The target is the FKBP-type PPIase domain of Dictyostelium discoideum FK506-binding protein 3: GDYISLKYVGKFEDGTVFDSSEIHGGFSFNFTIGERKVIPGLEIGTINICEGEKRSIKIPYQLAYGENGIENAIPPRTDIYFDLEVVSIE

The starting binder is a nanobody, numbered sequentially: QVQLVESGGGLVQAGGSLRLSCAASGSTSGLHAMGWYRQAPGKQRELVAAINTEGDMRYGDFVKGRFTISRGNAKNTVYLQMNSLSVEDTAVYYCAASIEGRGYLLREYWGQGTQVTVSS

Backbone model:
């Protein structure tokens, strides 16, 4: 799989930001498609994504953090949204 | 649990220098980045400098070459060398660490802050 570097804003349906590249120093977030280190919805949502592309995706909770969410970060059974900007693909 | 301990703040005359240090301890596997942010009274917290595990660095526009972030020999330690300080640099400086959790959800941890006061 491709090695993707991207910047992101993660939001709930109401627009509340739960995470973003800017919060973490503005560095790109990197992953290799197929490594299964990111949530499945992000791997699916980046299919055919191109260098320089901006993409907004909705990830149903089943493909995100599921029934239990993440304590103090993502509520249970919560759909999430990402605004992505691809910095590079290798 | 992650704990960040800052040191090096204080009172300095304009034109002077300070060096801030910060060490992260606890559950630091998955460390993504560390950095320094500042907040003056009545203002929003703003990025001063950040460094990721690959050594890439970012600086706030107001830094203009005056500050330098670096990593210590221990991978969980960062320093901020602050030169040519002016009264506008007066603020509380916070160390922050971004740590990867489940599904690569990044979690941000903050220190207590250290006061930097620049007198004219």
């Amino acid at each position: 799989g491709d090695y993707i570097s991207l910047k992101y804003v993660g939001k709930f349906e109401d627009g509340t930001v739960f995470d973003s590249s800017e919060i973490h120093g503005g560095f790109s977030f990197n992953f290799t498609i197929g490594e299964r280190k990111v949530i499945p919805g992000l791997e699916i949502g980046t299919i055919n994504i191109c260098e320089g592309e901006k993409r907004s995706i909705k990830i149903p909770y089943q493909l995100a953090y599921g029934e239990n969410g993440i304590e103090n970060a993502i509520p249970p059974r919560t759909d999430i949204y990402f605004d992505l900007e691809v910095v590079s693909i290798e | 649990q992650v704990q960040l301990v800052e040191s090096g703040g204080g009172l300095v005359q304009a034109g002077g220098s300070l060096r801030l240090s910060c060490a992260a301890s606890g559950s630091t596997s998955g460390l993504h980045a560390m950095g320094w942010y500042r907040q003056a009274p009545g203002k929003q917290r703003e990025l001063v400098a950040a460094i990721n595990t690959e050594g890439d660095m970012r600086y706030g526009d107001f830094v203009k070459g005056r500050f330098t972030i670096s990593r210590g020999n221990a991978k969980n330690t960062v320093y901020l060398q602050m030169n040519s300080l002016s009264v506008e640099d007066t603020a509380v400086y916070y160390c922050a660490a971004s740590i990867e959790g489940r599904g690569y959800l990044l979690r941000e941890y903050w220190g207590q802050g250290t006061q930097v006061t620049v007198s004219s």

Every structure and binding effect here comes from computation, not measurement.

The binder's Ala50 and Arg58 rest against target Phe27, and Arg58 also hydrogen-bonds to the target's Gly25 backbone. True or false: glutamine in place of Ala50, with leucine in place of Arg58, costs binding? True; predicted binding falls sharply, and no reliable pose emerges. Crowding or the lost bond may outweigh any relief from removing a positive charge near target Lys7.

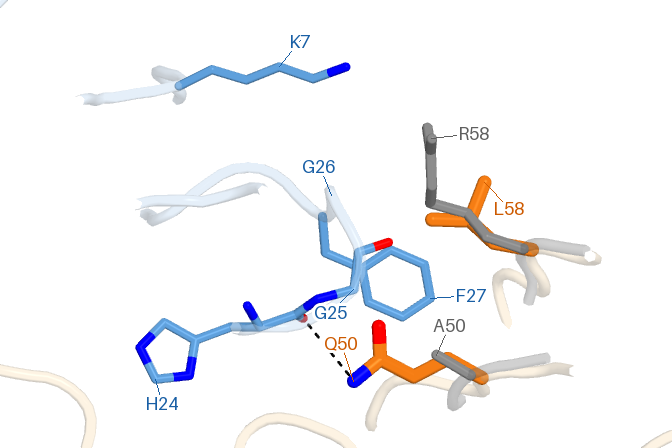
The Gln50 and Leu58 mutations (old side chains gray, new orange) with target Lys7, Gly25 and Phe27 (blue). The close-ups each come from a single predicted structure, whose polar contacts are dashed; only those that persist from model to model count as bonds in the text.

Asn52 also meets target Phe27, while Leu105 grazes target Asp19 and Tyr65. Does isoleucine in place of Asn52, with lysine in place of Leu105, weaken the interaction? Yes, the modelled interaction weakens. With the pose uncertain, neither mutation can be singled out.

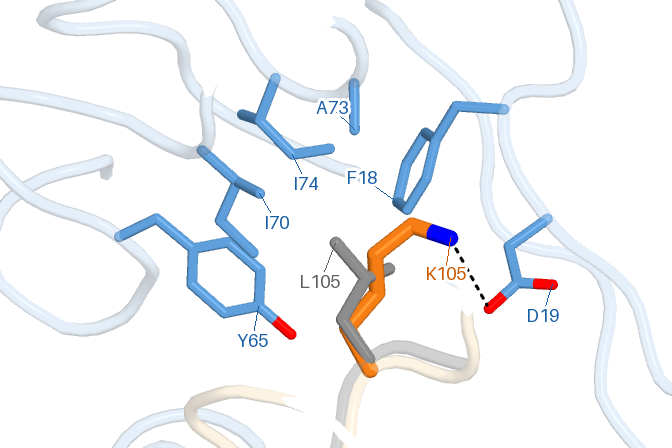
The Lys105 mutation with target Phe18, Asp19 and Tyr65.

Ser98 hydrogen-bonds to target His24, and Gly103's backbone to target Tyr65. Would arginine in place of Ser98, with leucine in place of Gly103, bind better or worse than the parent, the best design so far? Far worse, by prediction. No dependable pose results, though arginine may be too bulky for serine's spot.

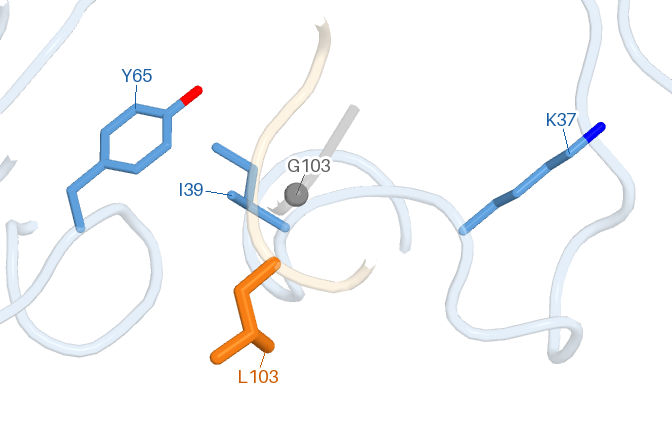
The Leu103 mutation with target Lys37, Ile39 and Tyr65.

Asp56 lies against target Phe27; Arg107 skims target His24, Ile70 and Glu71. Is arginine in place of Asp56, with glycine in place of Arg107, likely to strengthen binding? No, a large loss is expected. The pose is unresolved, but reversing a charge and loosening the CDR3 loop could each hurt.

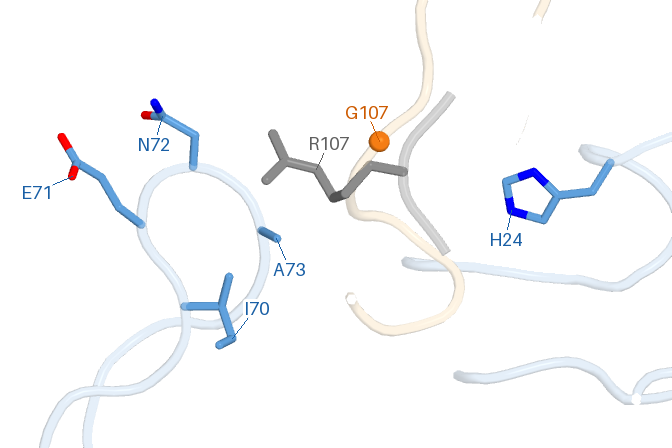
The Gly107 mutation, overlaid on the parent's pose, with target His24, Ile70 and Glu71.

Ser98 and Leu106 both touch target His24. Aspartate in place of Ser98, phenylalanine in place of Leu106: gain, loss or wash? A predicted loss, with no trustworthy pose. The space around that histidine may tolerate added charge or bulk poorly.

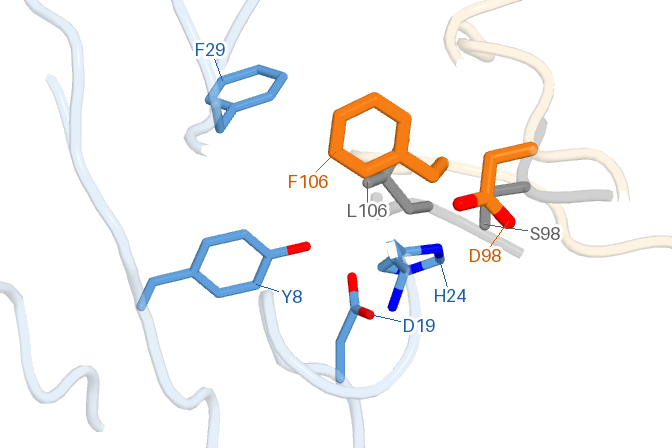
The Asp98 and Phe106 mutations with target His24 and Phe29.

Arg102 has no steady partner, and Tyr104 brushes target Lys37. On a budget for improvements only, does proline in place of Arg102, with lysine in place of Tyr104, qualify? It doesn't; computed binding is flat. Pro102 grazes target Ile70 and Lys104 meets target Lys37 and Val38, perhaps offsetting the loss of Gly103's bond to target Tyr65.

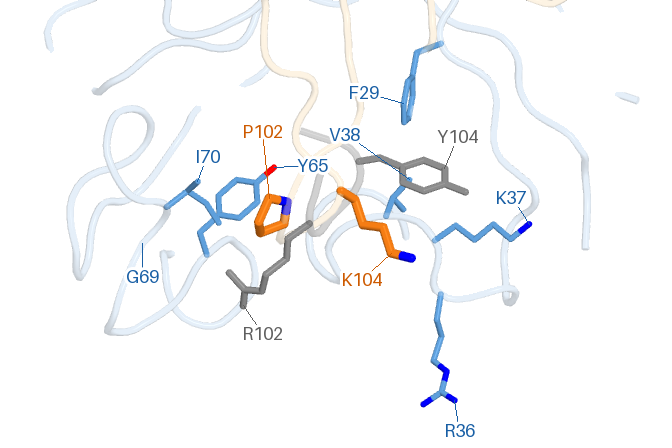
The Pro102 and Lys104 mutations with target Lys37, Val38 and Ile70.

Asn52 touches target Phe27, and Gly103 bonds to target Tyr65. True or false: isoleucine in place of Asn52, with valine in place of Gly103, costs binding? True, as modelled. No clear pose explains why, though Ile52 now appears in two losing rounds.

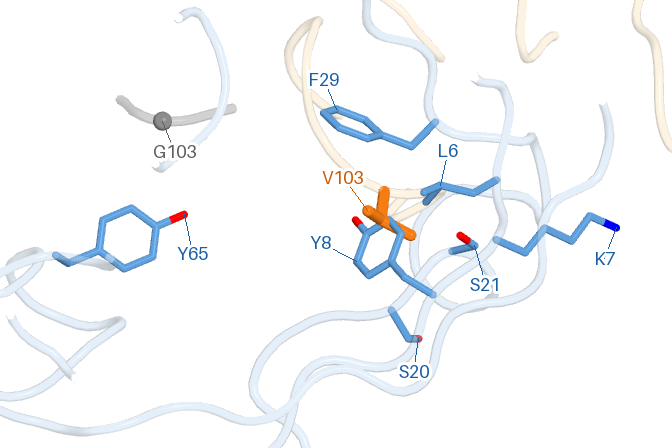
The Val103 mutation, overlaid on the parent's pose, with target Tyr8, Phe29 and Tyr65.

Does methionine in place of Asn52, beside target Phe27, with tryptophan in place of the unengaged Arg102, weaken the interaction? Yes, it is predicted to. The pose is again uncertain, but position 52 may prefer a small polar side chain.

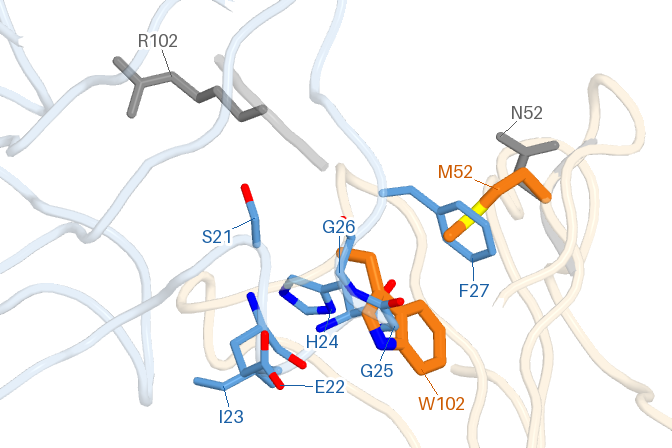
The Met52 and Trp102 mutations, overlaid on the parent's pose, with target His24 and Phe27.

Tyr104 lightly touches target Lys37, and Leu106 leans on target His24. Would aspartate in place of Tyr104, with serine in place of Leu106, bind better or worse? Worse than the parent, by computation. No firm pose emerges; stripping hydrophobic surface from the loop is a plausible cause.

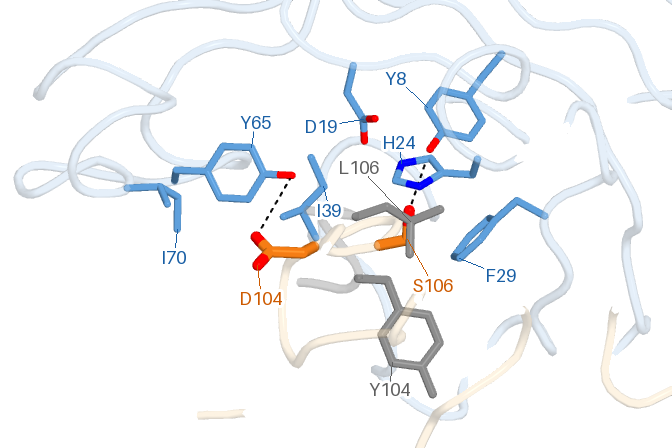
The Asp104 and Ser106 mutations with target His24, Phe29 and Tyr65.

Glu108 touches target Ile23 and hydrogen-bonds to target His24, while Tyr104 still just reaches target Lys37. Is phenylalanine in place of Tyr104, with arginine in place of Glu108, likely to strengthen binding? Yes, predicted binding improves, and this becomes the parent. Phe104 settles among target Leu6, Tyr8, Phe29, Val38, Leu42 and Phe82, a greasy pocket that may disfavor tyrosine's hydroxyl. Arg108 bonds to the target's Ile23 backbone, although binder Tyr37 loses its bonds to target Ile23 and Gly25. Either mutation could supply the gain.

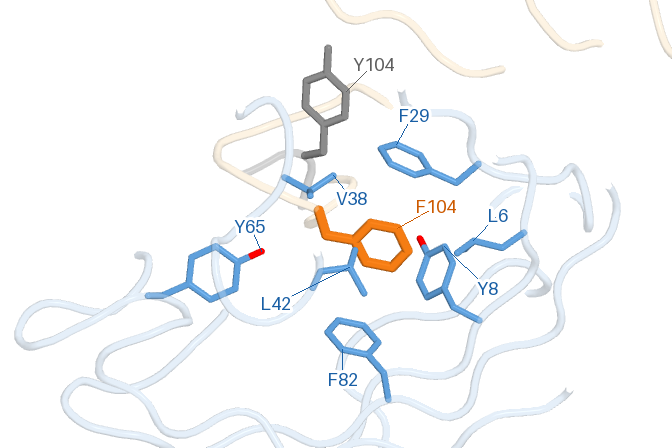
The Phe104 mutation with target Tyr8, Phe29, Val38 and Phe82.

Phe104 now occupies that pocket, and Ala50 touches target Phe27. Isoleucine in place of Ala50, serine in place of Phe104: gain, loss or wash? A large computed gain, and both carry forward. Ile50 reaches target Gly25 as well as Phe27. Ser104 keeps contact with target Phe29 and Val38 and bonds to the target's Lys37 backbone, while binder Arg107 picks up target Ala73. Fuller packing and a new hydrogen bond may more than repay the lost ring.

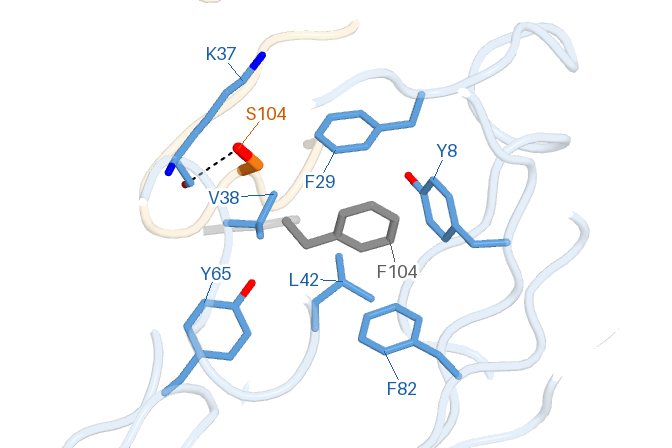
The Ser104 mutation with target Phe29, Lys37 and Val38.

Ile51 hardly reaches target Phe27; Arg108 holds target Ile23. Does arginine in place of Ile51, with tyrosine in place of Arg108, qualify as an improvement? It doesn't; predicted binding plunges. Arg51 stays peripheral, and Tyr108 trades the backbone bond for contact with target His24. Binder Arg102 and Gly103 lose their bonds to target Gly69 and Tyr65, suggesting a wider disturbance of the loop.

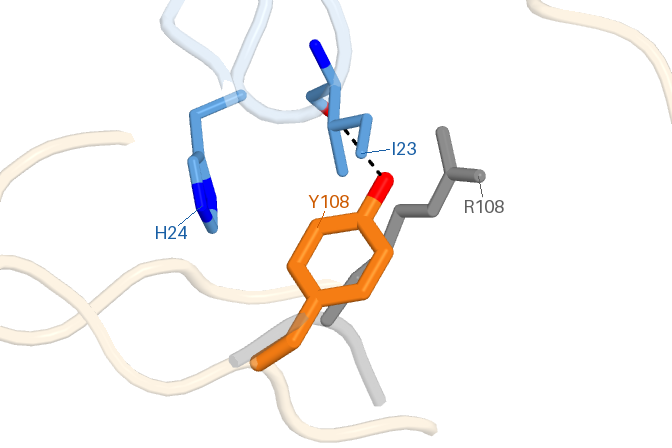
The Tyr108 mutation with target Ile23 and His24.

Arg102 and Ser104 bond to the target backbone at Gly69 and Lys37, respectively. True or false: valine in place of Arg102, with tyrosine in place of Ser104, costs binding? True, modelled binding drops. Val102 touches target Ile70, and Tyr104 target Lys37 and Val38, but both hydrogen bonds vanish, which probably matters.

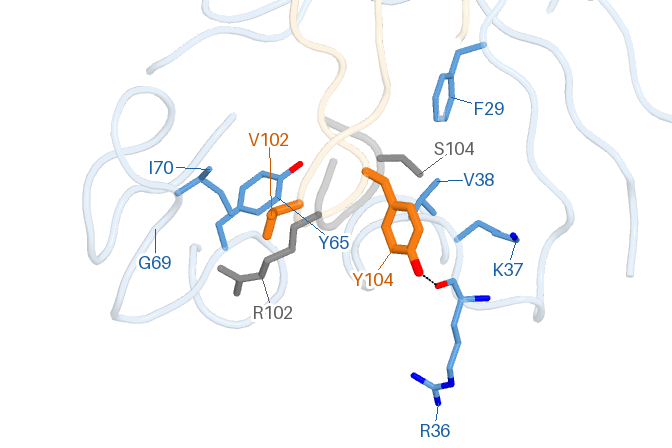
The Val102 and Tyr104 mutations with target Lys37, Gly69 and Ile70.

Gly101 has no lasting contact, and Gly103's backbone bonds to target Tyr65. Does isoleucine in place of Gly101, with leucine in place of Gly103, weaken the interaction? No, the predicted interaction tightens, giving a new parent. Ile101 stays unengaged, while Leu103 keeps the bond and adds contact with target Lys37 and Val38. Binder Ser104 switches its bonding to target Ile39 and Tyr65, and Arg102 releases target Gly69. Extra packing or a stiffer loop may help, and the earlier loss involving Leu103 may reflect Arg98 or the different parent.

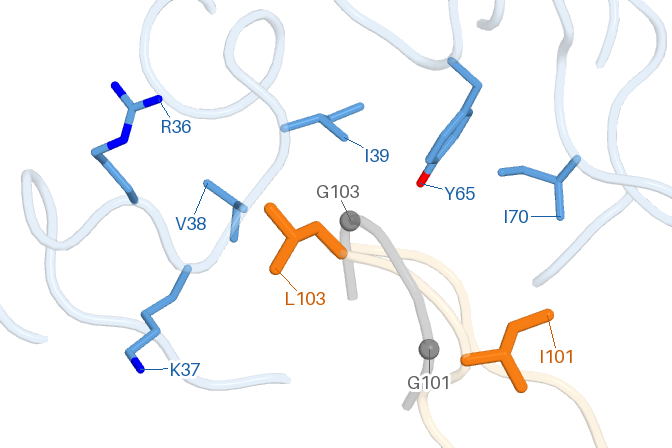
The Ile101 and Leu103 mutations with target Lys37, Val38 and Tyr65.

Leu106 lies against target His24 and Phe29, its backbone bonded to target Asp19; Arg107 grazes target His24 and Asn72. Would asparagine in place of Leu106, with histidine in place of Arg107, bind better or worse? Far worse, by prediction. His107 remains marginal, and Asn106 gains a bond to target Tyr8 but leaves Phe29, suggesting that hydrophobic contact is worth more here.

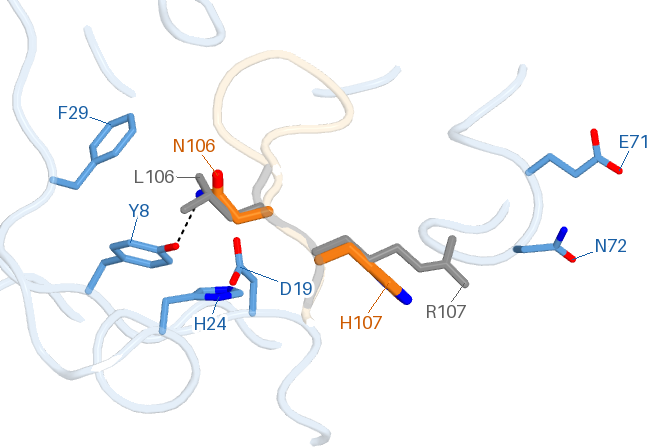
The Asn106 and His107 mutations with target Tyr8, His24 and Phe29.

Ser104 bonds to target Ile39 and Tyr65, and Leu105 nestles against target Phe18, Ile70 and Ile74. Is alanine in place of Ser104, with glycine in place of Leu105, likely to strengthen binding? No, it is expected to weaken it. Both positions nearly lose touch with the target, and new links, including a salt bridge from binder Glu100 to target Lys37, apparently cannot compensate.

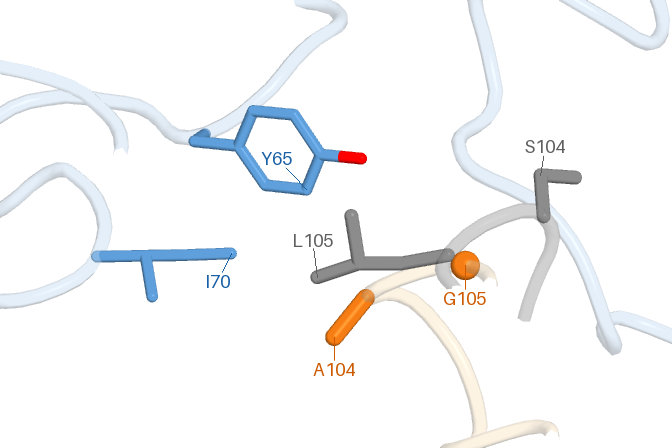
The Ala104 and Gly105 mutations with target Tyr65 and Ile70, the parent overlaid on the new pose.

Arg102 touches target Ile70, and Leu106 target His24 and Phe29. Methionine in place of Arg102, asparagine in place of Leu106: gain, loss or wash? A computed loss. Met102 preserves its contact, while Asn106 again trades target Phe29 for Tyr8, making it the likelier cause.

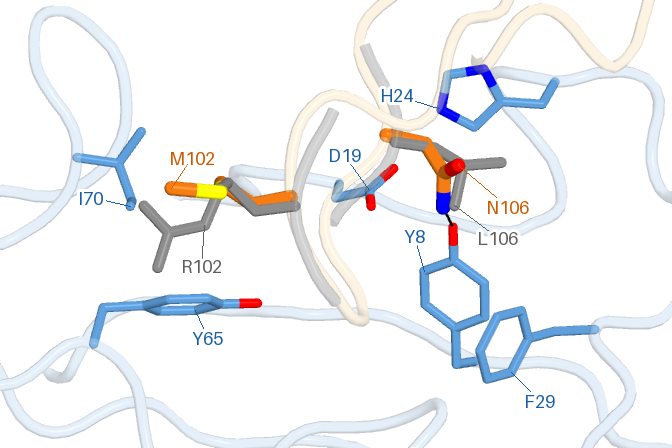
The Met102 and Asn106 mutations with target Tyr8, Phe29 and Ile70.

Leu105 covers target Phe18, Ile70 and Ile74, and Arg108 bonds to target Ile23. If only gains earn a place, does arginine in place of Leu105, with tryptophan in place of Arg108, qualify? It doesn't; predicted binding falls steeply, leaving no reliable pose. Charge probably suits that hydrophobic patch poorly, and tryptophan may not reproduce arginine's bond.

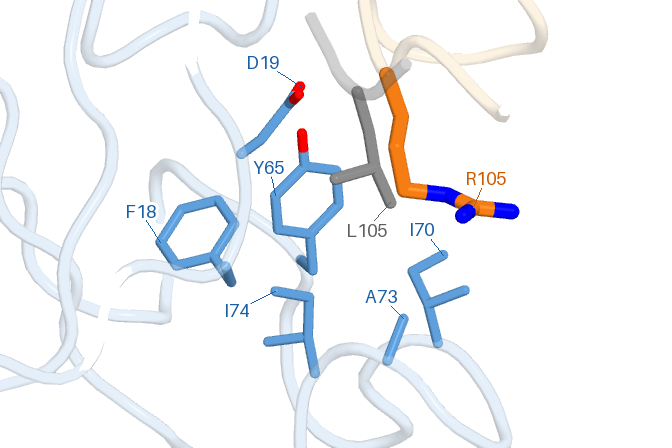
The Arg105 mutation with target Phe18, Ile70 and Ile74.

Ser98 still bonds to target His24, and Arg102 rests on target Ile70. True or false: tyrosine in place of Ser98, with isoleucine in place of Arg102, costs binding? True, and the modelled loss is large. The pose is unresolved, but every round replacing Ser98 loses, consistent with a tight site suited to serine.

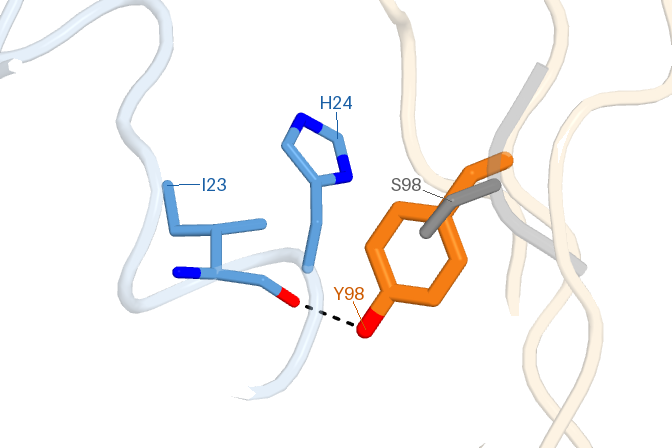
The Tyr98 mutation with target Ile23 and His24.

The best design carries Ile50, Ile101, Leu103, Ser104 and Arg108, has a confidently modelled interface, and is predicted to bind far better than the start: QVQLVESGGGLVQAGGSLRLSCAASGSTSGLHAMGWYRQAPGKQRELVAIINTEGDMRYGDFVKGRFTISRGNAKNTVYLQMNSLSVEDTAVYYCAASIEIRLSLLRRYWGQGTQVTVSS

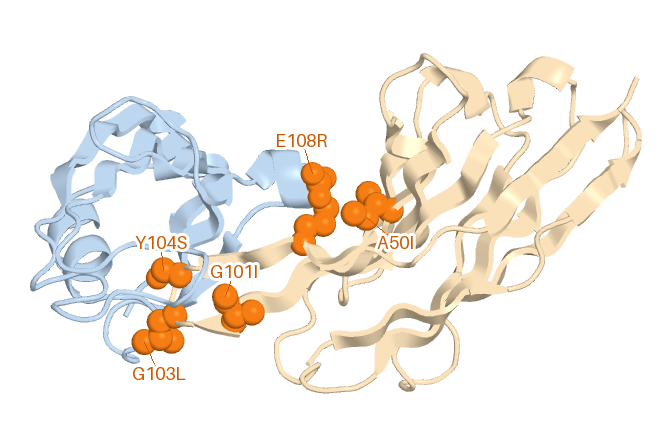
The final complex, target pale blue and binder pale orange, with mutated side chains as orange spheres.

So what does this target want? The predictions favor surrounding its Phe27 with binder Ala33, Ile50, Asn52 and Asp56. In CDR3 they favor leucines: at 103 against target Lys37 and Val38, at 105 against target Phe18, Ile70 and Ile74, and at 106 against target His24 and Phe29. Small hydrogen-bonding serines at 98 and 104 engage target His24 and Ile39, while a long arginine at 108 reaches the target's Ile23 backbone.

The predictions disfavor bulk or charge at binder position 98, greasy replacements at 52, polar or tiny residues at 105 and 106, and aromatics at 108. Because the mutations come in pairs, each single-position preference remains an inference.